# An antibody Fv against a putative Se/S carrier domain

The surface this antibody covers has three parts: a helix bearing threonines, a methionine and a glutamate; strands that place hydrophobic side chains beside an arginine; and loops offering a second arginine and glycine backbone. It belongs to a putative Se/S carrier protein-like domain-containing protein from Bacillota. All structures and binding outcomes here come from a structure prediction model, and none is measured in an assay.

Target sequence: MREKKLWLIITFHTTTAAMAMEAMCAAKNLPGRLIPVPREITAGCGMSWRAPVESREKLVSAAAEAGIAVDGTYELML

Starting Fv: VH: QVQLQQSGPRLVRPSQTLSLTCAISGDSISKSFAFSSWIRQSPSRGLEWLGRTYYLSEWYNDYAVSVKSRITVNPDTSRNQFTLQLNSVTPEDTALYYCARAVYIISPDDDYFEHYWGQGTLVTVSS VL: QSALTQPASVSGSPGQSITISCTGTSSDGGFLNNANWYQQHPDKAPKVLLYEATNRPSGVSSRFSGSKSGNTASLTISGLQAEDQADYHCSSRLDIYSHVFGGGTKLTVL

Predicted structure:
Amino acid sequence: MREKKLWLIITFHTTTAAMAMEAMCAAKNLPGRLIPVPREITAGCGMSWRAPVESREKLVSAAAEAGIAVDGTYELML
Amino acid sequence: QVQLQQSGPRLVRPSQTLSLTCAISGDSISKSFAFSSWIRQSPSRGLEWLGRTYYLSEWYNDYAVSVKSRITVNPDTSRNQFTLQLNSVTPEDTALYYCARAVYIISPDDDYFEHYWGQGTLVTVSS
Amino acid sequence: QSALTQPASVSGSPGQSITISCTGTSSDGGFLNNANWYQQHPDKAPKVLLYEATNRPSGVSSRFSGSKSGNTASLTISGLQAEDQADYHCSSRLDIYSHVFGGGTKLTVL
């Protein structure tokens, strides 16, 4: 079993919001990628953004500026 | 135009594996934000989502809890198709089986959604 | 025994508006942001009418509209026509493992 790491997980209300996050992060060269929502989390669209924990403020601020509706943010050992 | 063509046997004996194939034309199965699903319909249970496969930098699967121990949905990128395998079937698995594909598209001008269904395959599980 | 409850049947006359409800059991209501609505004529595959509760795909008539309030998603059909007579299904993701359909609603056009 691979060793686990602490990750930032951002969840979204809709699939369209998750796609918008990916597009925005690619355009701004921000860290992370889409993954299925981890089983420890219940979320509306089933997709989440996984990124290094240290990028939390940068990602949340960028999402807010872009008008992307974030459902929640979490830190999980994955 | 995107089309889904189903194939597979219509009669399966109890305890065997039900196997169905859904071939996709007009789009790639590995397209991001495209979800390839199996859904079945019966008079007693209505529409029942079984599982899906999709690609987000790598392949993922989600399965309904009711069938999770028996189901596998596999993509086949070389044939641009995906399969359903349902092990250890009983007469309660008799249903009309559909493949379906949901595609989300974001563009600078507009976002949109396409959802395609195969024509359905009636599978009877009987001795 | 779906976690999404729909009325078994509704009816209306041509030209009227009708509304079909889809009620979940989740207290937070967030799952219904991903509700889809489908129309199914006899012996045909379902056809999507709405996605993400309120969005209409290309090619779907503007007579179909959706809304969500609390733990209920609603499909409204305005200007009811004979060809609208069909079964209508809602679906949603209710938890991390469940994608579910409602029990379906048979619409009769009088």

Numbering runs sequentially along each chain, not by an antibody scheme. Binder residues are labelled heavy or light. Each round tests a mutation against the reference, the best design so far, which is initially the starting Fv.

## The Met19 patch and Arg39

The first round makes heavy Phe33→Tyr in CDR-H1, and the variant is a poorer predicted binder. The phenylalanine lies against target Met19, Glu22, Leu34 and Met47, where helix meets strands. With tyrosine, the complex cannot be modelled reliably. A hydroxyl may be costly to bury in this largely nonpolar patch, though there is no trustworthy structure to confirm it.

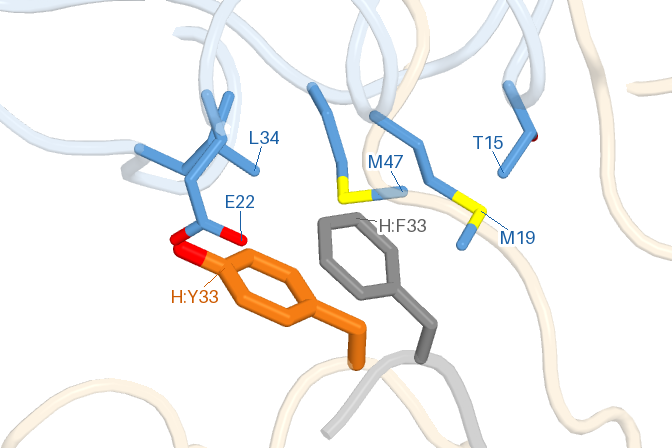
Heavy Phe33→Tyr laid onto the earlier design's pose, with the old side chain gray, the new one orange, and target Thr15, Met19, Glu22, Leu34 and Met47 blue. In every panel, a dashed line is a polar contact in that particular model; the text counts only contacts that most of the models share.

Light Tyr97→Glu, in CDR-L3, gives a far better predicted binder. Tyrosine rests against target Arg39, whereas glutamate forms a salt bridge with it. Pairing the charges seems to outweigh the loss of contact between light Ile96 and target Thr42. This design becomes the reference.

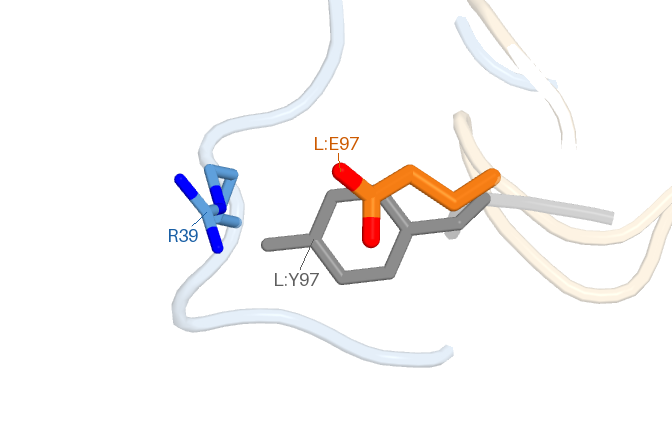
Light Tyr97→Glu beside target Arg39.

At the same position, light Glu97→Arg is far inferior by the score. The glutamate that pairs with target Arg39 is gone, and the antibody's placement becomes uncertain. Repulsion between two arginines is a plausible cause, and the reference keeps glutamate.

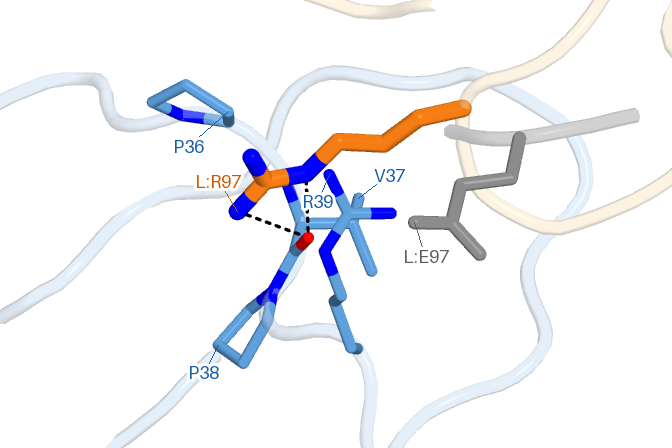
Light Glu97→Arg with target Pro36, Val37, Pro38 and Arg39.

## The helix and the glycine-bearing loop

In CDR-H3, heavy Asp111→Ile yields a better predicted binder. Aspartate only grazes target Thr16, while isoleucine settles against both Thr16 and Met19. The gain could come from added packing or from removing a charge beside a nonpolar surface, and this round alone cannot separate the two. Isoleucine is carried forward.

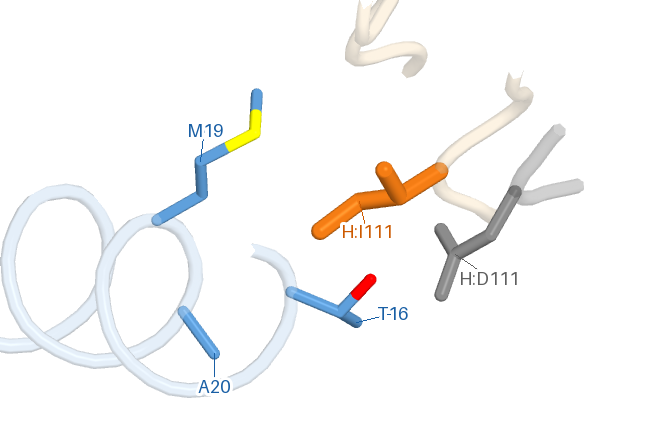
Heavy Asp111→Ile with target Thr16, Met19 and Ala20.

With light Asp95→Trp in CDR-L3, the design is inferior by the score. Either side chain touches target Thr42, but the surroundings shift. Light Asn34 and light Arg93 gain contacts with target Cys45 and Gly46 respectively, while light Ile96 leaves Gly46 and light Glu97 loses its salt bridge to target Arg39. The bulky indole apparently disturbs a pairing worth more than the new packing.

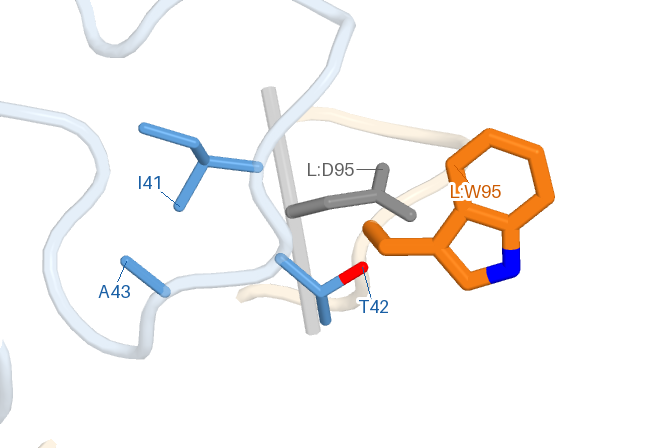
Light Asp95→Trp with target Ile41, Thr42 and Ala43.

Light Asn34→Ser, in CDR-L1, makes a poorer predicted binder. The asparagine hydrogen-bonds to the backbone of target His13 and Gly44. Serine keeps the bond to Gly44 and sits against it, but loses His13. The longer amide seems better able to span these two target loops.

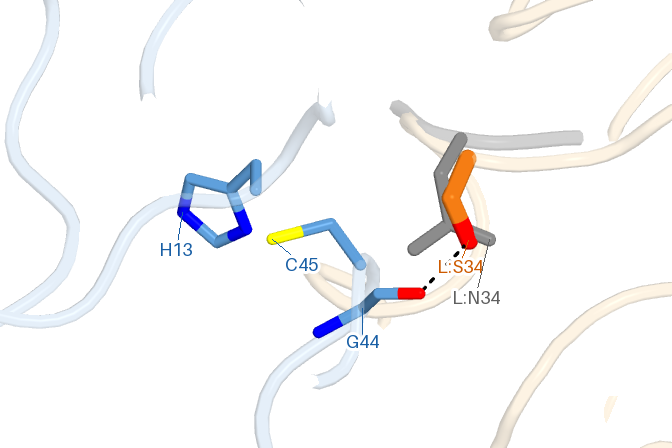
Light Asn34→Ser with target His13, Gly44 and Cys45.

The next round tries heavy Tyr104→Arg in CDR-H3, which is inferior to the reference by the score. Like tyrosine, arginine lies along target Thr15 and Met19, and it adds a hydrogen bond to Thr16. Elsewhere, light Ile96 loses target Gly46. The extra bond probably does not repay trading a rigid ring for a flexible, charged chain beside methionine.

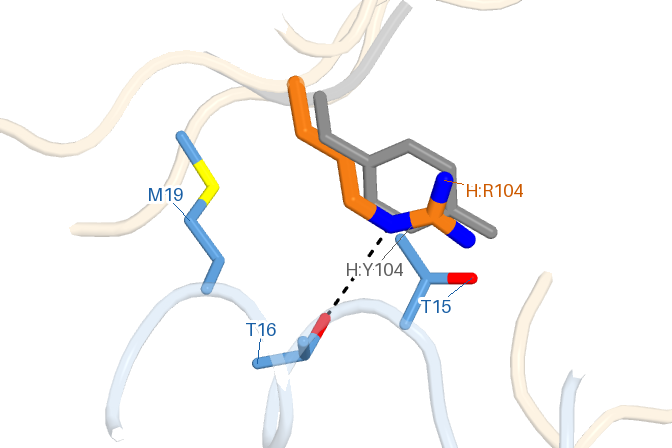
Heavy Tyr104→Arg with target Thr15, Thr16 and Met19.

Light Arg93→Pro in CDR-L3 produces a poorer predicted binder. Arginine only brushes target Gly44, Cys45 and Gly46, and proline makes no lasting contact. Heavy Ile111 picks up target Ala20, but light Asp95 parts from target Thr42. Because proline restricts the backbone, the cost may lie in the shape of the loop more than in the slight contact removed.

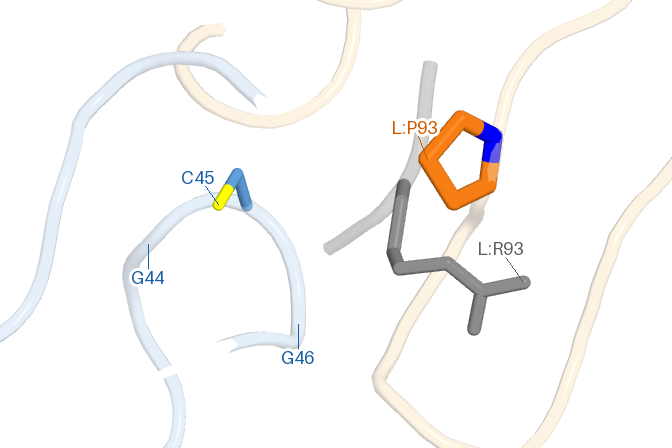
Light Arg93→Pro with target Gly44, Cys45 and Gly46.

Heavy Ile111→Val leaves the design about level by the score. Valine, one carbon smaller, still meets target Thr16 but no longer reaches Met19. That suggests the methionine contact from this position contributes little. The reference retains isoleucine.

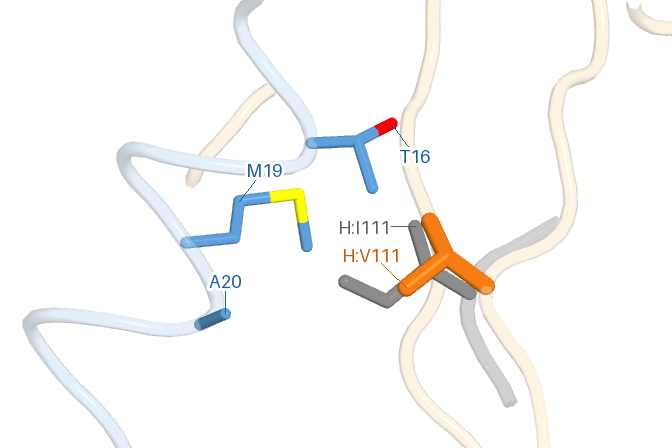
Heavy Ile111→Val with target Thr16, Met19 and Ala20.

In CDR-L2, light Glu52→Thr makes a far poorer predicted binder. The glutamate nestles against target Thr14 and Thr16, hydrogen-bonding to the backbone of Thr15 and Thr16 and to the Thr16 side chain. The first turn of a helix exposes backbone NH groups, which suit a carboxylate well. Threonine, shorter and uncharged, presumably cannot cap the helix in this way, and no dependable arrangement of the complex emerges.

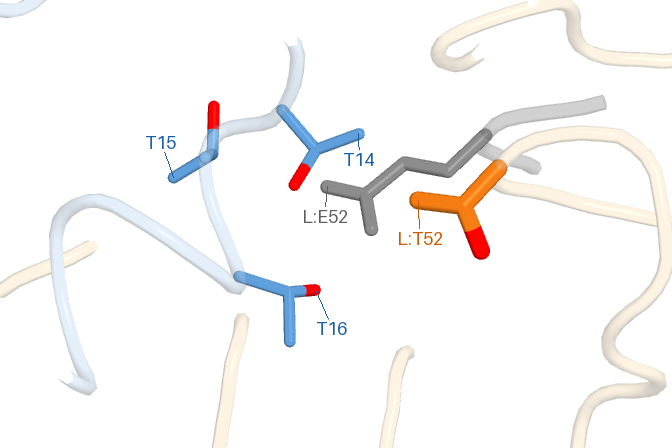
Light Glu52→Thr with target Thr14, Thr15 and Thr16.

## The strand at Pro36 and the helix at Thr15

Heavy Tyr54→Val, in CDR-H2, is far inferior by the score. The tyrosine lies against target Pro36, while valine has no consistent contact with the target. Heavy Leu56 gains contacts with target Ile35 and Pro36 without making up the difference. Aromatic rings pair well with proline, and valine likely lacks both the reach and the flat face.

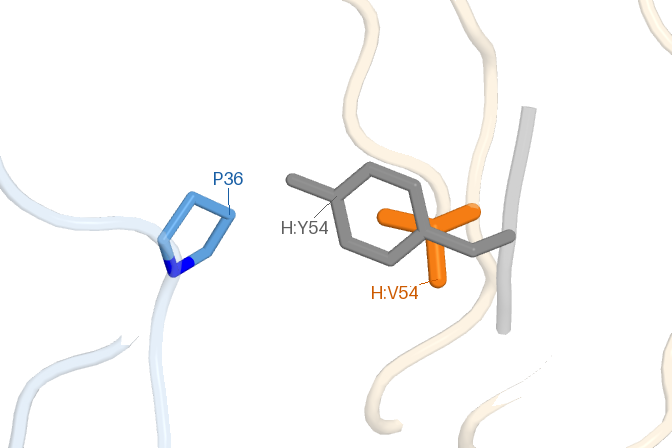
Heavy Tyr54→Val beside target Pro36.

Back in CDR-H3, heavy Tyr104→Leu gives a much poorer predicted binder. Leucine keeps target Met19 but loses Thr15, which heavy Phe113 now touches. Heavy Ile111 also comes away from target Thr16 and Met19, and light Asp95 from target Thr42. Hydrophobicity alone appears insufficient, perhaps because the tyrosine also helps position its neighbours.

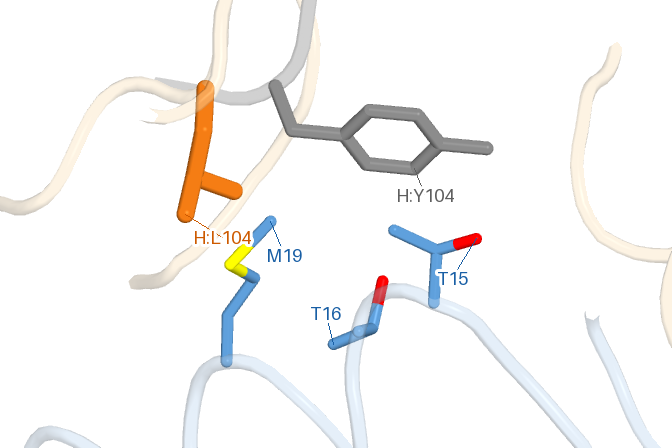
Heavy Tyr104→Leu with target Thr15, Thr16 and Met19.

With heavy Leu56→Asn in CDR-H2, the variant is greatly inferior by the score. Leucine contacts target Met47 and makes a backbone hydrogen bond to target Arg33. Asparagine exchanges these for a hydrogen bond to the backbone of target Leu34, and heavy Tyr54 loses target Pro36. The two side chains are similar in size, so the result points to a need for nonpolar character here.

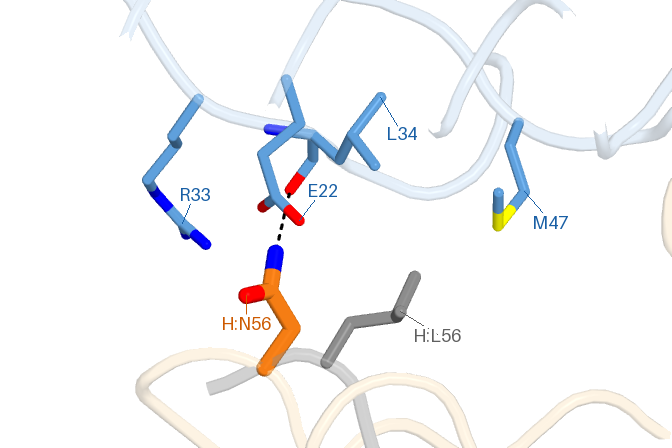
Heavy Leu56→Asn with target Glu22, Arg33, Leu34 and Met47.

Heavy Tyr104→Thr is a far poorer predicted binder than the reference. Threonine touches target Met19 but not Thr15, and heavy Ile111 loses target Thr16. Both replacements that give up Thr15, leucine and threonine, cost more than arginine, which keeps it. Reaching across Thr15 and Met19 therefore seems important, and tyrosine does so most favorably among the residues tried.

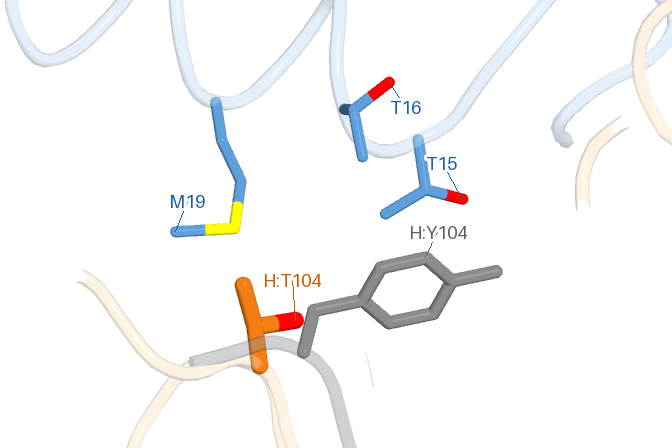
Heavy Tyr104→Thr with target Thr15, Thr16 and Met19.

After heavy Ile111→Asn, predicted binding is essentially unchanged. Asparagine merely skims target Thr16, giving up isoleucine's packing against Thr16 and Met19. Its contact resembles that of the original aspartate, yet it fares like isoleucine and valine. The earlier gain thus probably comes from removing the negative charge. Isoleucine stays in the reference.

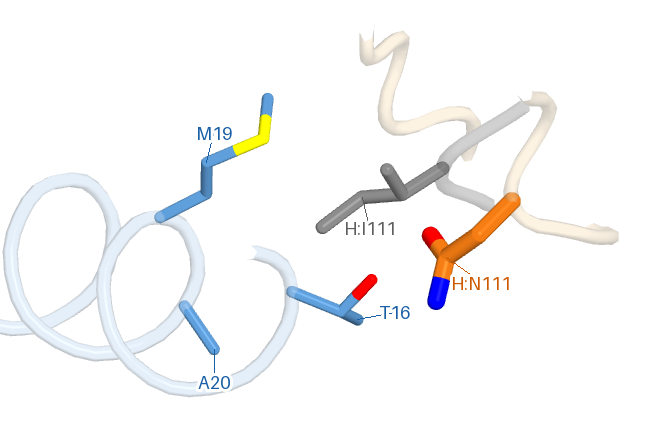
Heavy Ile111→Asn with target Thr16, Met19 and Ala20.

## Glu22 and the Arg39 loop

Heavy Ser32→Lys, in CDR-H1, is superior by the score. Serine has no stable contact with the target, whereas lysine extends to a salt bridge with target Glu22. Nearby contacts rearrange: heavy Phe33 leaves Glu22, heavy Leu56 gains target Leu34 and Ile35, and heavy Ser57 hydrogen-bonds to target Arg33 in place of heavy Leu56 and heavy Tyr60. The new charge pair is the simplest explanation, although these shifts may contribute. This variant becomes the reference.

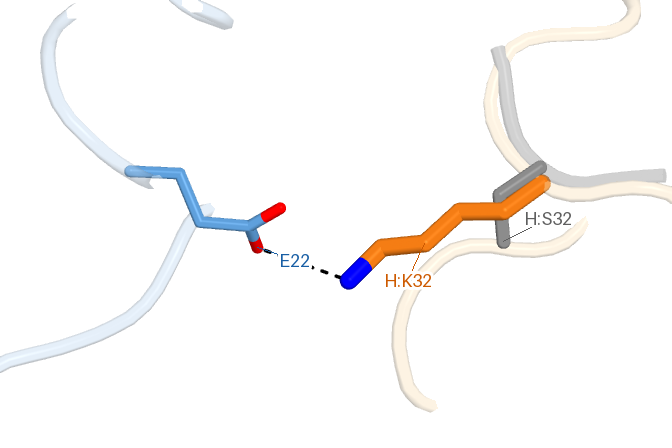
Heavy Ser32→Lys beside target Glu22.

In CDR-L1, light Phe31→Tyr results in a poorer predicted binder. Neither ring holds a persistent contact with the target, so direct contacts do not explain the outcome. Elsewhere, heavy Phe33 regains target Glu22 and light Glu97 loses its salt bridge to target Arg39. That loss may be responsible, but how the hydroxyl brings it about is unclear.

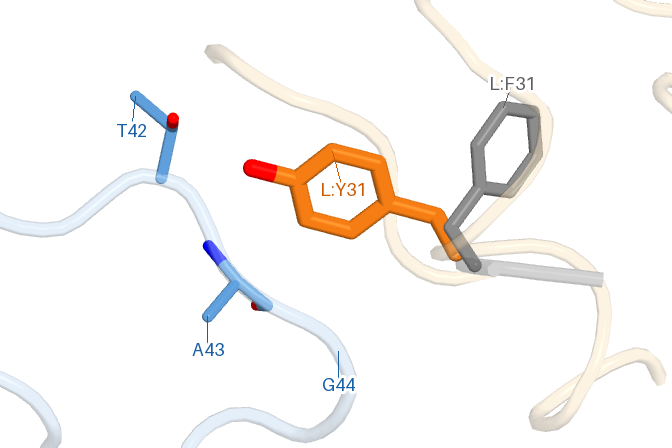
Light Phe31→Tyr with target Thr42, Ala43 and Gly44.

Light Glu97→Arg, now tested in the reference carrying heavy Lys32, is far inferior by the score. This time the model places the arginine against target Pro36 and Arg39, bringing two positive charges together where there was a salt bridge. Light Ile96 loses target Gly46, and heavy Phe33 regains target Glu22. The order at this position, glutamate above tyrosine and arginine far below glutamate, fits a preference for complementary charge.

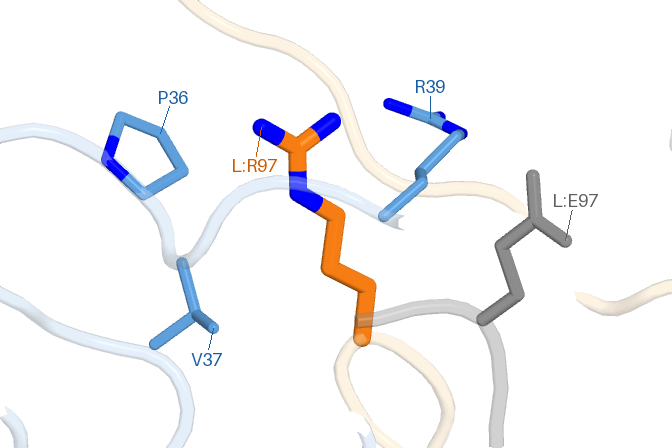
Light Glu97→Arg with target Pro36, Val37 and Arg39.

## The whole interface

The best design combines light Tyr97→Glu, heavy Asp111→Ile and heavy Ser32→Lys. It is a far better predicted binder than the starting Fv, and its interface is modelled with confidence.

Final Fv: VH: QVQLQQSGPRLVRPSQTLSLTCAISGDSISKKFAFSSWIRQSPSRGLEWLGRTYYLSEWYNDYAVSVKSRITVNPDTSRNQFTLQLNSVTPEDTALYYCARAVYIISPDDIYFEHYWGQGTLVTVSS VL: QSALTQPASVSGSPGQSITISCTGTSSDGGFLNNANWYQQHPDKAPKVLLYEATNRPSGVSSRFSGSKSGNTASLTISGLQAEDQADYHCSSRLDIESHVFGGGTKLTVL

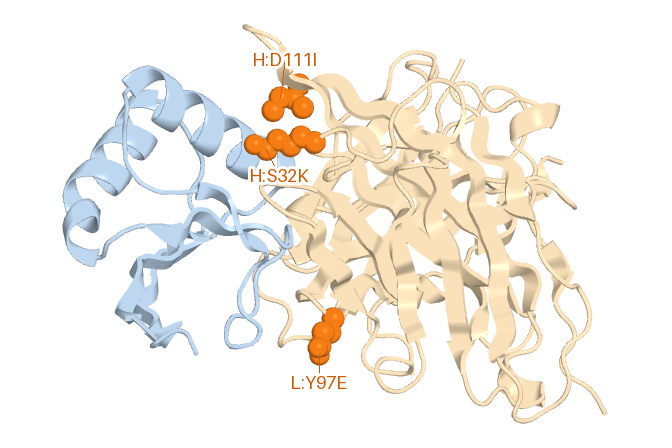
The whole final complex, with the target pale blue, the binder pale orange and the side chains that differ from the start as orange spheres.

The predictions favor a nonpolar, largely aromatic core supplied by the heavy chain: heavy Phe33 against target Met19, Leu34 and Met47, heavy Tyr54 on target Pro36, heavy Leu56 along the strands, and heavy Tyr104 spanning target Thr15 and Met19. Heavy position 111 is more tolerant, with isoleucine, valine and asparagine serving about equally as uncharged replacements for aspartate.

Around that core, they favor matched polar partners. Light Glu52 caps the target helix, and light Asn34 hydrogen-bonds to the target's loop backbone. An acid at light position 97 meets target Arg39, and a lysine at heavy position 32 meets target Glu22.

They disfavor a positive charge at light position 97, added polarity in the core, smaller side chains in place of heavy Tyr54 or heavy Tyr104, and shortening light Glu52 or light Asn34. They also argue against proline at light 93, tryptophan at light 95 and tyrosine at light 31, positions with little direct contact where a mutation can still unsettle other contacts along the target's loop.